Student: The target is the [ribosomal protein bS18]-alanine N-acetyltransferase from Marivita: MTPDKMAALMDRAYVEMRPWSAKDIADTLTARHCQALCHAHGFLIVQMVAGEGEILALATDPDAQRQGVASSLVSELIRIATGHNVSRLLLEVASQNQPARAFYASKGFAQVGLRRGYYTLRDGTKDDAVLLSLAIAQGQGGPAPVSQGSDTKSG

The starting design is an 88-residue minibinder: MSERERRRRLRYLREIRDHFRAGLSDLPGAPALVAEVLEEAADDPVVRDFLERVLERMREEDLDDPPNFGRFRRMVYSDAQDEVEAAE

Predicted structure:
């Protein structure tokens, strides 16, 4: 999947959050320790540094909802992380993004922080960022309802 | 470089890296911390040059904008880890 296709998919998937430009996606993917996991109907961008994986973006095609795309991407990431001595995964999600929060909770992520007023939404209003974390242990993973991707802004 | 010097370099680089770890960074205090480590480690050219670049980037970026802060924090975290690996 090309950065142009990722940007277009993110623009469709991110209803309230500002999507990334194709340039920002391309710049992120050229950075050290950053990589994309791609599915026909979604993608995940992660940075893995010092035994920690930070999910920067997860977007799924809204026309392919409830097909387990986000769950498949997160499950693949957990397998990769387990094989590379990654001890935990982290991400930030807008406080009002209940579908994404429910999705990550179903994967075992727990809230470990809050940043007040962190996000500027498409309409210019502010929202808090909830920091979520998953400890990587053998046997992690499982089925989860598919939801729209989280808006893990990386600048 | 002596083994003592290598351990000291690693200690400083790991300290900075861990300060910029997700969920633990204190950006208002980060310039003071970086300046303090730079003063203590000024005789180590690797640590000095790295931290001078970090301080310069802090002055150039609008870190009150959360996307800019996120990119900056992740960049410092990643670059510090690269320096740790080069010194190991």
């Amino acid at each position: 999947m090309t950065p142009d296709k990722m940007a277009a998919l993110m623009d469709r998937a991110y209803v309230e959050m500002r999507p990334w430009s194709a340039k920002d996606i391309a710049d992120t993917l050229t950075a050290r320790h950053c990589q994309a996991l791609c599915h026909a109907h979604g993608f995940l961008i992660v940075q893995m540094v010092a035994g920690e994986g930070e999910i920067l973006a997860l977007a799924t095609d809204p026309d392919a909802q409830r097909q387990g795309v986000a769950s498949s991407l997160v499950s693949e990431l957990i397998r990769i992380a387990t094989g590379h001595n990654v001890s935990r995964l982290l991400l930030e999600v807008a406080s009002q993004n209940q579908p994404a929060r429910a999705f990550y909770a179903s994967k075992g992520f727990a809230q470990v922080g809050l940043r007040r007023g962190y996000y500027t939404l498409r309409d210019g209003t502010k929202d808090d960022a909830v920091l979520l974390s998953l400890a990587i242990a053998q046997g992690q993973g499982g089925p989860a309802p598919v939801s729209q991707g989280s808006d893990t802004k990386s600048g | 470089m002596s083994e003592r010097e290598r351990r000291r370099r690693l200690r400083y680089l790991r300290e900075i890296r861990d300060h910029f770890r997700a969920g633990l960074s204190d950006l208002p205090g980060a310039p003071a911390l970086v300046a303090e480590v730079l003063e203590e480690a000024a005789d180590d050219p690797v640590v000095r040059d790295f931290l001078e670049r970090v301080l310069e980037r802090m002055r150039e970026e609008d870190l009150d904008d959360p996307p800019n802060f996120g990119r900056f924090r992740r960049m410092v975290y990643s670059d510090a880890q690269d320096e740790v690996e080069a010194a190991e």

How does it sit?

Tutor: All structures and outcomes here are computational predictions, judged at the interface rather than measured. The binder's fourth helix makes most of the contact, running from target Y118 across a strand surface bearing Q47, V49, E52, E54 and L56 to the target's R32 and H33 loop. Binder R17 and R21 meet target A50 and E52. Each candidate is compared with the template, the best design so far.

Student: Binder loop residue S25 grazes target R115. What does S to D at position 25 do?

Tutor: It is predicted to be tolerated, and the template stays. D25 only brushes target L114 and R115, while the backbone of binder L24 gains a hydrogen bond to R115. The acid forms no salt bridge, which may be why it adds little.

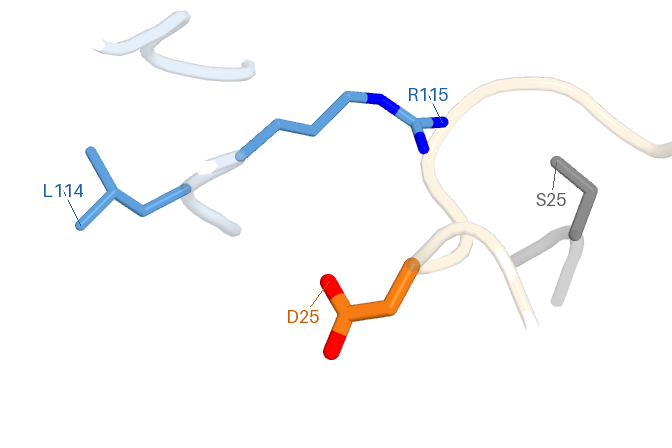
S to D at position 25 near target L114 and R115, with the old binder laid onto the new pose, the old side chain gray, the new orange and target residues blue. Throughout, dashed lines are the polar contacts of just the one model drawn; the text follows the consensus of the predictions, so the two can differ.

Student: What about R to H at position 17 with Y to L at position 77? Binder R17 rests against target A50, and Y77 lies on target V49 and hydrogen-bonds to E52.

Tutor: That is a large predicted loss, and the binder cannot be placed reliably. Shortening both side chains may remove support, but neither replacement can be blamed alone.

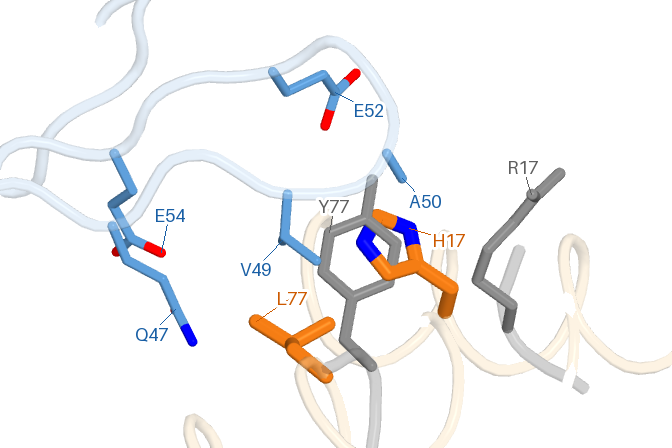
R to H at position 17 and Y to L at position 77, with target V49, A50 and E52.

Student: And R to H at position 17 with G to V at position 23? Besides R17's contact with target A50, binder G23 lightly touches target R115 and L131.

Tutor: The modelled interface deteriorates sharply, again without a dependable pose. H17 is the shared suspect, though valine could also restrict a loop that needs glycine's flexibility.

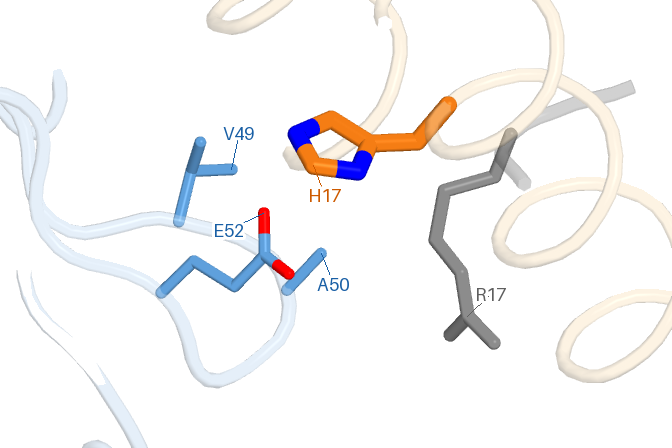
R to H at position 17, with target V49, A50 and E52.

Student: Suppose S to D at position 25, beside target R115, comes with R to Y at position 73, where the arginine forms a salt bridge with target E54?

Tutor: Computed binding goes far down, and the pose is uncertain. Since D25 alone is tolerated, the likely cause is tyrosine's inability to supply that charge pair.

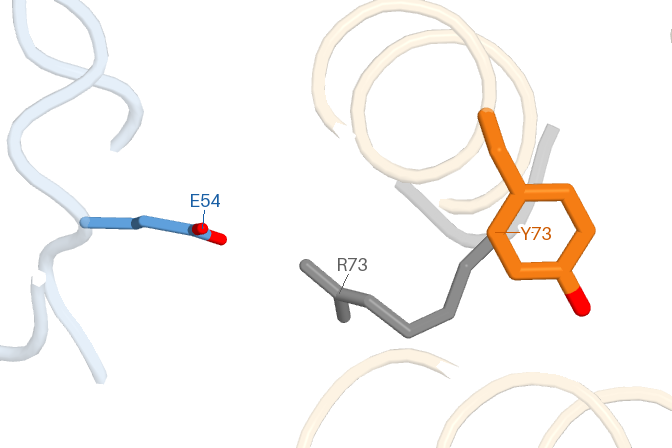
R to Y at position 73, with target E54.

Student: How about A to P at position 22 and S to L at position 25? Binder A22 skims target E54, R88 and L90, as S25 does target R115.

Tutor: The pair is predicted to be advantageous and becomes the template. P22 settles against target E52, E54 and L90, while L25 only grazes L114 and R115, and binder R21 loses its packing against target E52. Proline's ring may add contact and stiffen the loop, though this candidate does not separate the replacements.

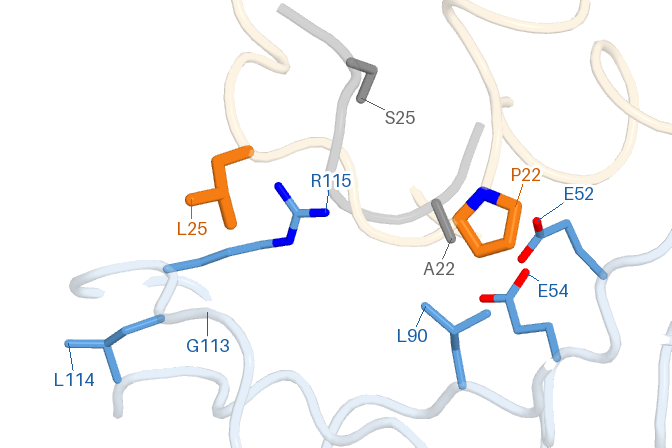
A to P at position 22 and S to L at position 25, with target E52, E54, L90 and R115.

Student: Binder R74 lies against target E54 and L56, and its backbone hydrogen-bonds to Q47. What follows from R to K at position 74?

Tutor: A large predicted loss. K74 keeps target Q47 and L56 but loses E54. Binder P22 also leaves target E52, while binder Q81 gains target H33. Positive charge alone seems insufficient here, and engaging E54 may matter more.

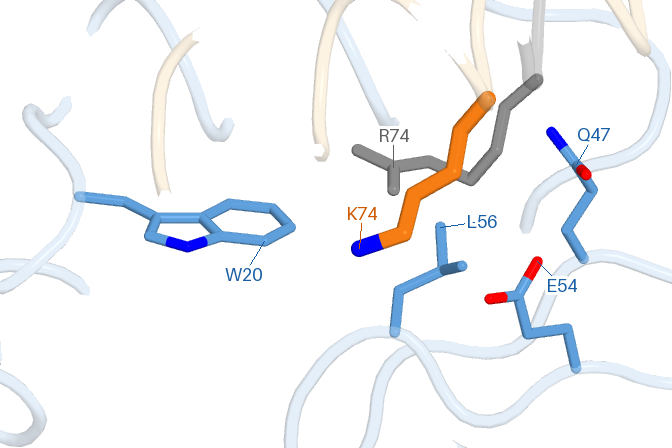
R to K at position 74, with target Q47, E54 and L56.

Student: And P to S at position 22, where the ring meets target E52, E54 and L90?

Tutor: Computed binding goes down. S22 makes only faint contact with target E54, E92 and L131. This single replacement suggests that proline itself contributes, probably through packing and loop shape.

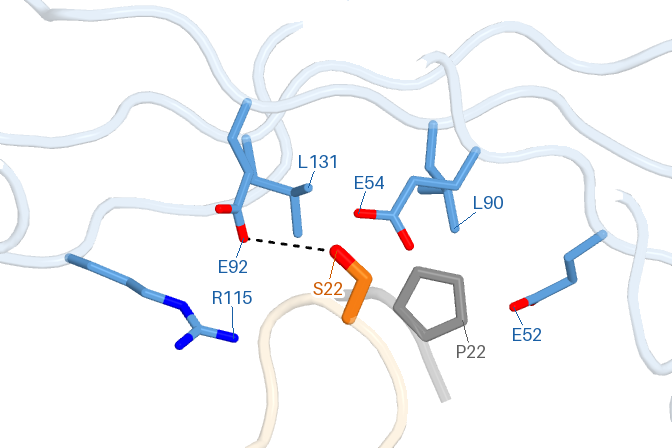
P to S at position 22, with target E52, E54, L90, E92 and L131.

Student: What if that proline changes by P to D at position 22, alongside D to F at position 26, which brushes target R115?

Tutor: This is predicted to be severely damaging, with no trustworthy placement. Aspartate could be repelled by target E52 and E54, but the phenylalanine may contribute too.

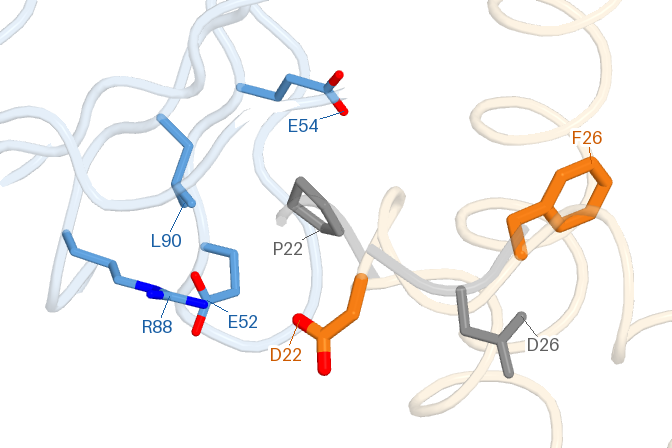
P to D at position 22 and D to F at position 26, laid onto the earlier design's pose, with target E52, E54, R88 and L90.

Student: Binder P66 rests on target Y118, and binder S78 skims target H33, Q47 and V49. How do P to V at position 66 and S to Q at position 78 fare?

Tutor: The modelled interface deteriorates. V66 still meets Y118, and Q78 lies against H33 and hydrogen-bonds to Q47. However, binder P22 loses target E52 and binder R74 loses target E54, so the added contacts may come at the expense of the fit nearby.

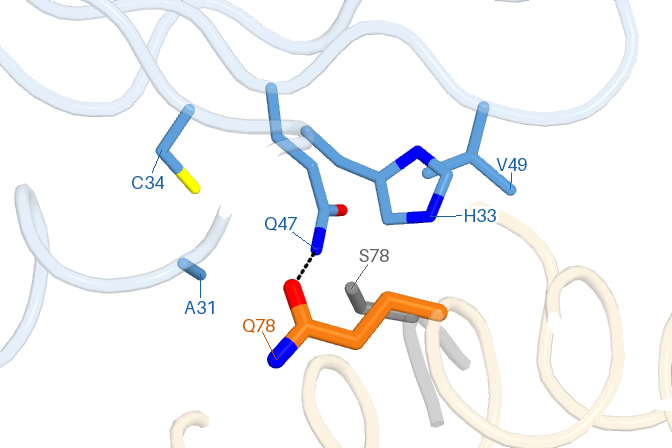
S to Q at position 78, with target H33, Q47 and V49.

Student: What about F to M at position 69, which just reaches target Y118?

Tutor: Computed binding is essentially unchanged, so the template stays. M69 has no consistent target contact, while binder L25 gains target G113. The aromatic ring apparently contributes little to the interface.

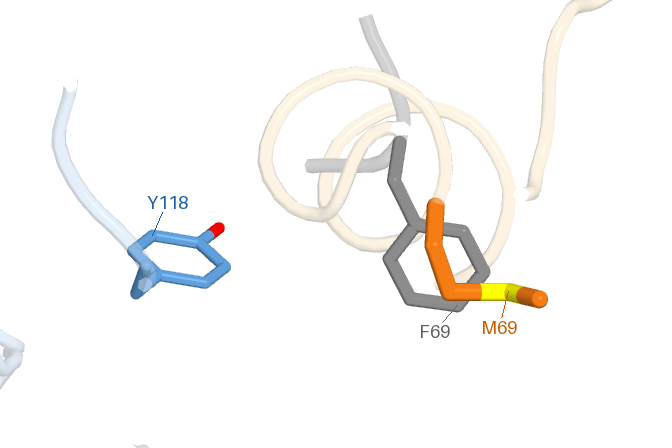
F to M at position 69, with target Y118.

Student: And P to I at position 66 with R to H at position 73? Those residues supply packing against target Y118 and a salt bridge to target E54.

Tutor: The predicted loss is large, and no reliable pose emerges. Histidine is shorter than arginine and mostly uncharged, so losing the bridge is plausible, although isoleucine's effect is not isolated.

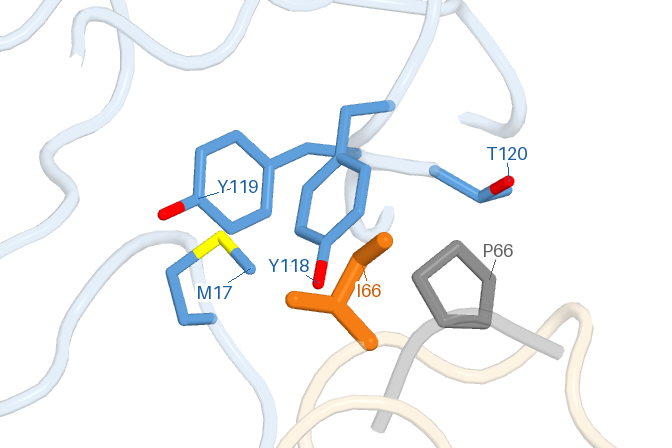
P to I at position 66, with target M17, Y118 and Y119.

Student: Binder P22 sits against target E52, E54 and L90, and binder E85 forms a salt bridge with target R32. What do P to N at position 22 and E to D at position 85 give?

Tutor: Computed binding goes down steeply. N22 contacts and hydrogen-bonds to E54, and binder R21 regains packing with target E52, but the shorter D85 holds no stable contact. The new bond probably cannot make up for the lost ring and salt bridge together.

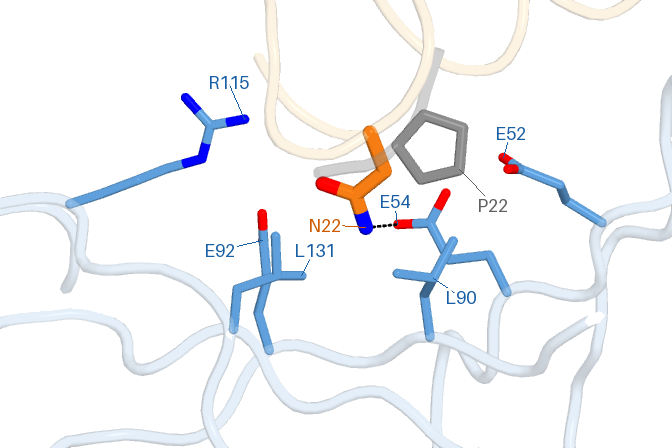
P to N at position 22, with target E52, E54 and L90.

Student: How about R to M at position 73 and D to E at position 82? Binder R73 pairs with target E54, while D82 packs and forms a salt bridge with target R32 and hydrogen-bonds to H33.

Tutor: They are predicted to be highly damaging, leaving the pose unresolved. Methionine cannot form the salt bridge, which fits the other candidates altered at position 73, though the longer acid at 82 may also fit poorly.

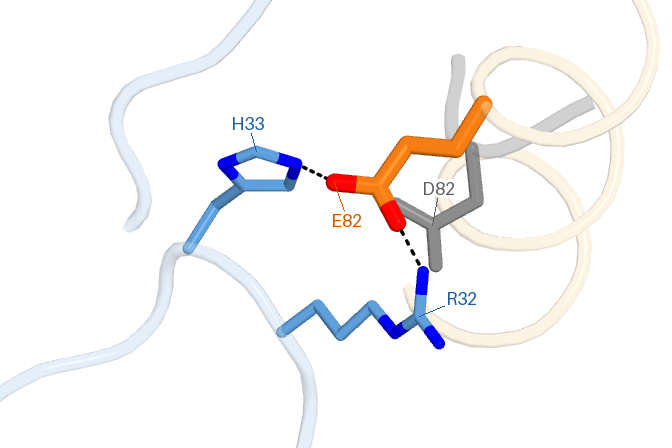
D to E at position 82, with target R32 and H33.

Student: What about R to N at position 74 with Y to L at position 77? Binder R74 meets target Q47, E54 and L56. In this template, Y77 lies on target V49 and A50 and hydrogen-bonds to the V49 backbone.

Tutor: The modelled interface improves, making this the template. N74 keeps the backbone bond to Q47 and the L56 contact, and adds hydrogen bonds to Q47 and E54. L77 nestles against Q47 and V49. Binder R17 gains target V49, binder R21 bonds to the target's A50 backbone, and binder R71 meets target D24. R21 also escapes the like charge of target R88, while binder P22 loses target E52.

Asparagine's amide can donate and accept hydrogen bonds, which may let it engage E54 where lysine does not. Still, the credit belongs to the pair. The earlier loss with L77 evidently depends on its context.

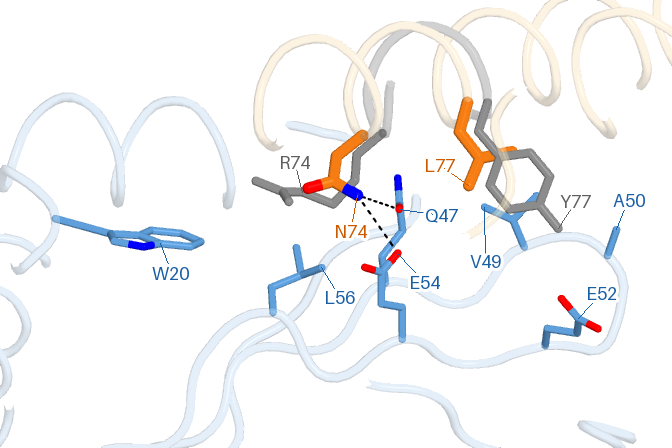
R to N at position 74 and Y to L at position 77, with target Q47, V49, E54 and L56.

Student: Binder P22 now rests on target E54 and L90, and binder L24 grazes target R115. What do P to N at position 22 and L to Q at position 24 do?

Tutor: They bring a large predicted loss. N22 has no lasting contact, and Q24 still only grazes R115. Binder G23 gains a backbone bond to target R115, but binder N74 loses its bond to target E54, suggesting that the loop helps position the helix.

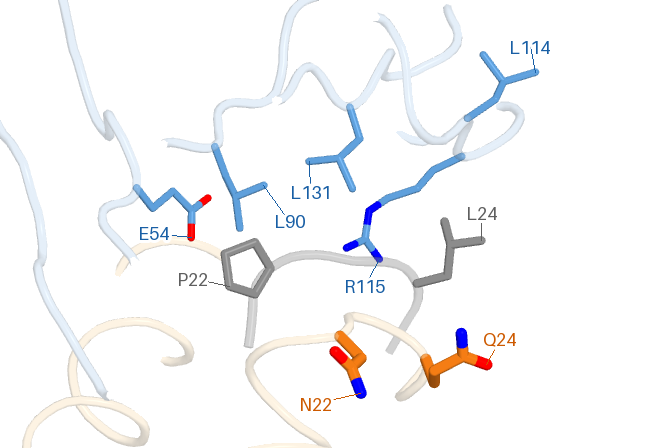
P to N at position 22 and L to Q at position 24, with target E54, L90 and R115.

Student: And P to Q at position 67, where the proline leans on target R18?

Tutor: Computed binding goes up, and this becomes the template. Q67 lies against target M17 and R18 and hydrogen-bonds to the R18 backbone, while binder P66 gains target Y119. Glutamine's reach and amide probably suit the exposed backbone of this target loop.

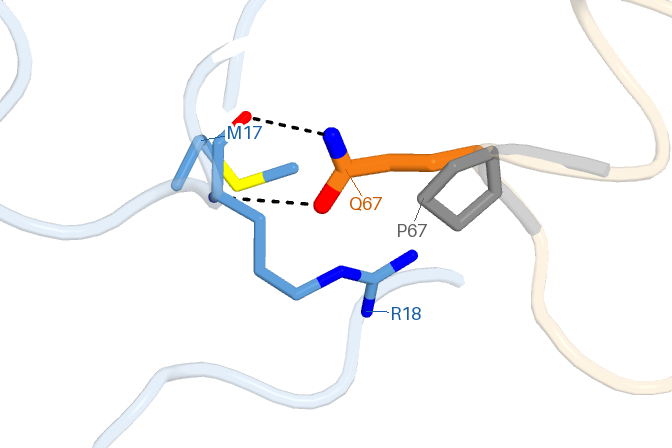
P to Q at position 67, with target M17 and R18.

Student: Which design is best overall?

Tutor: That template, a large predicted gain over the start with a confidently modelled interface. It carries P22, L25, Q67, N74 and L77: MSERERRRRLRYLREIRDHFRPGLLDLPGAPALVAEVLEEAADDPVVRDFLERVLERMREEDLDDPQNFGRFRNMVLSDAQDEVEAAE

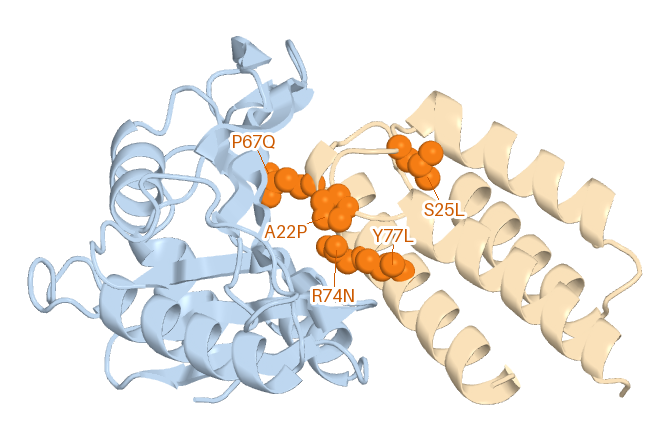
The whole final complex, with the target pale blue, the binder pale orange and side chains that differ from the start as orange spheres.

Student: So what does this target want from a binder?

Tutor: The predictions favor surrounding target E54 with a proline at binder position 22, an arginine at 73 and a hydrogen-bonding amide at 74, the last paired with leucine at 77 against target V49. They also favor glutamine at 67 for the target's M17 and R18 loop.

The best model keeps binder R17 and R21 by target A50 and E52, binder P66 on the target's tyrosines, and binder acids D82 and E85 at target R32, though none is tested alone. Binder positions 25 and 69 look more permissive.

The predictions argue against polar replacements at 22, lysine at 74 and, on the evidence of paired replacements, giving up arginine at 17 or 73. Keeping a charge or adding a hydrogen bond seems not to be enough when the fit around target E54 suffers.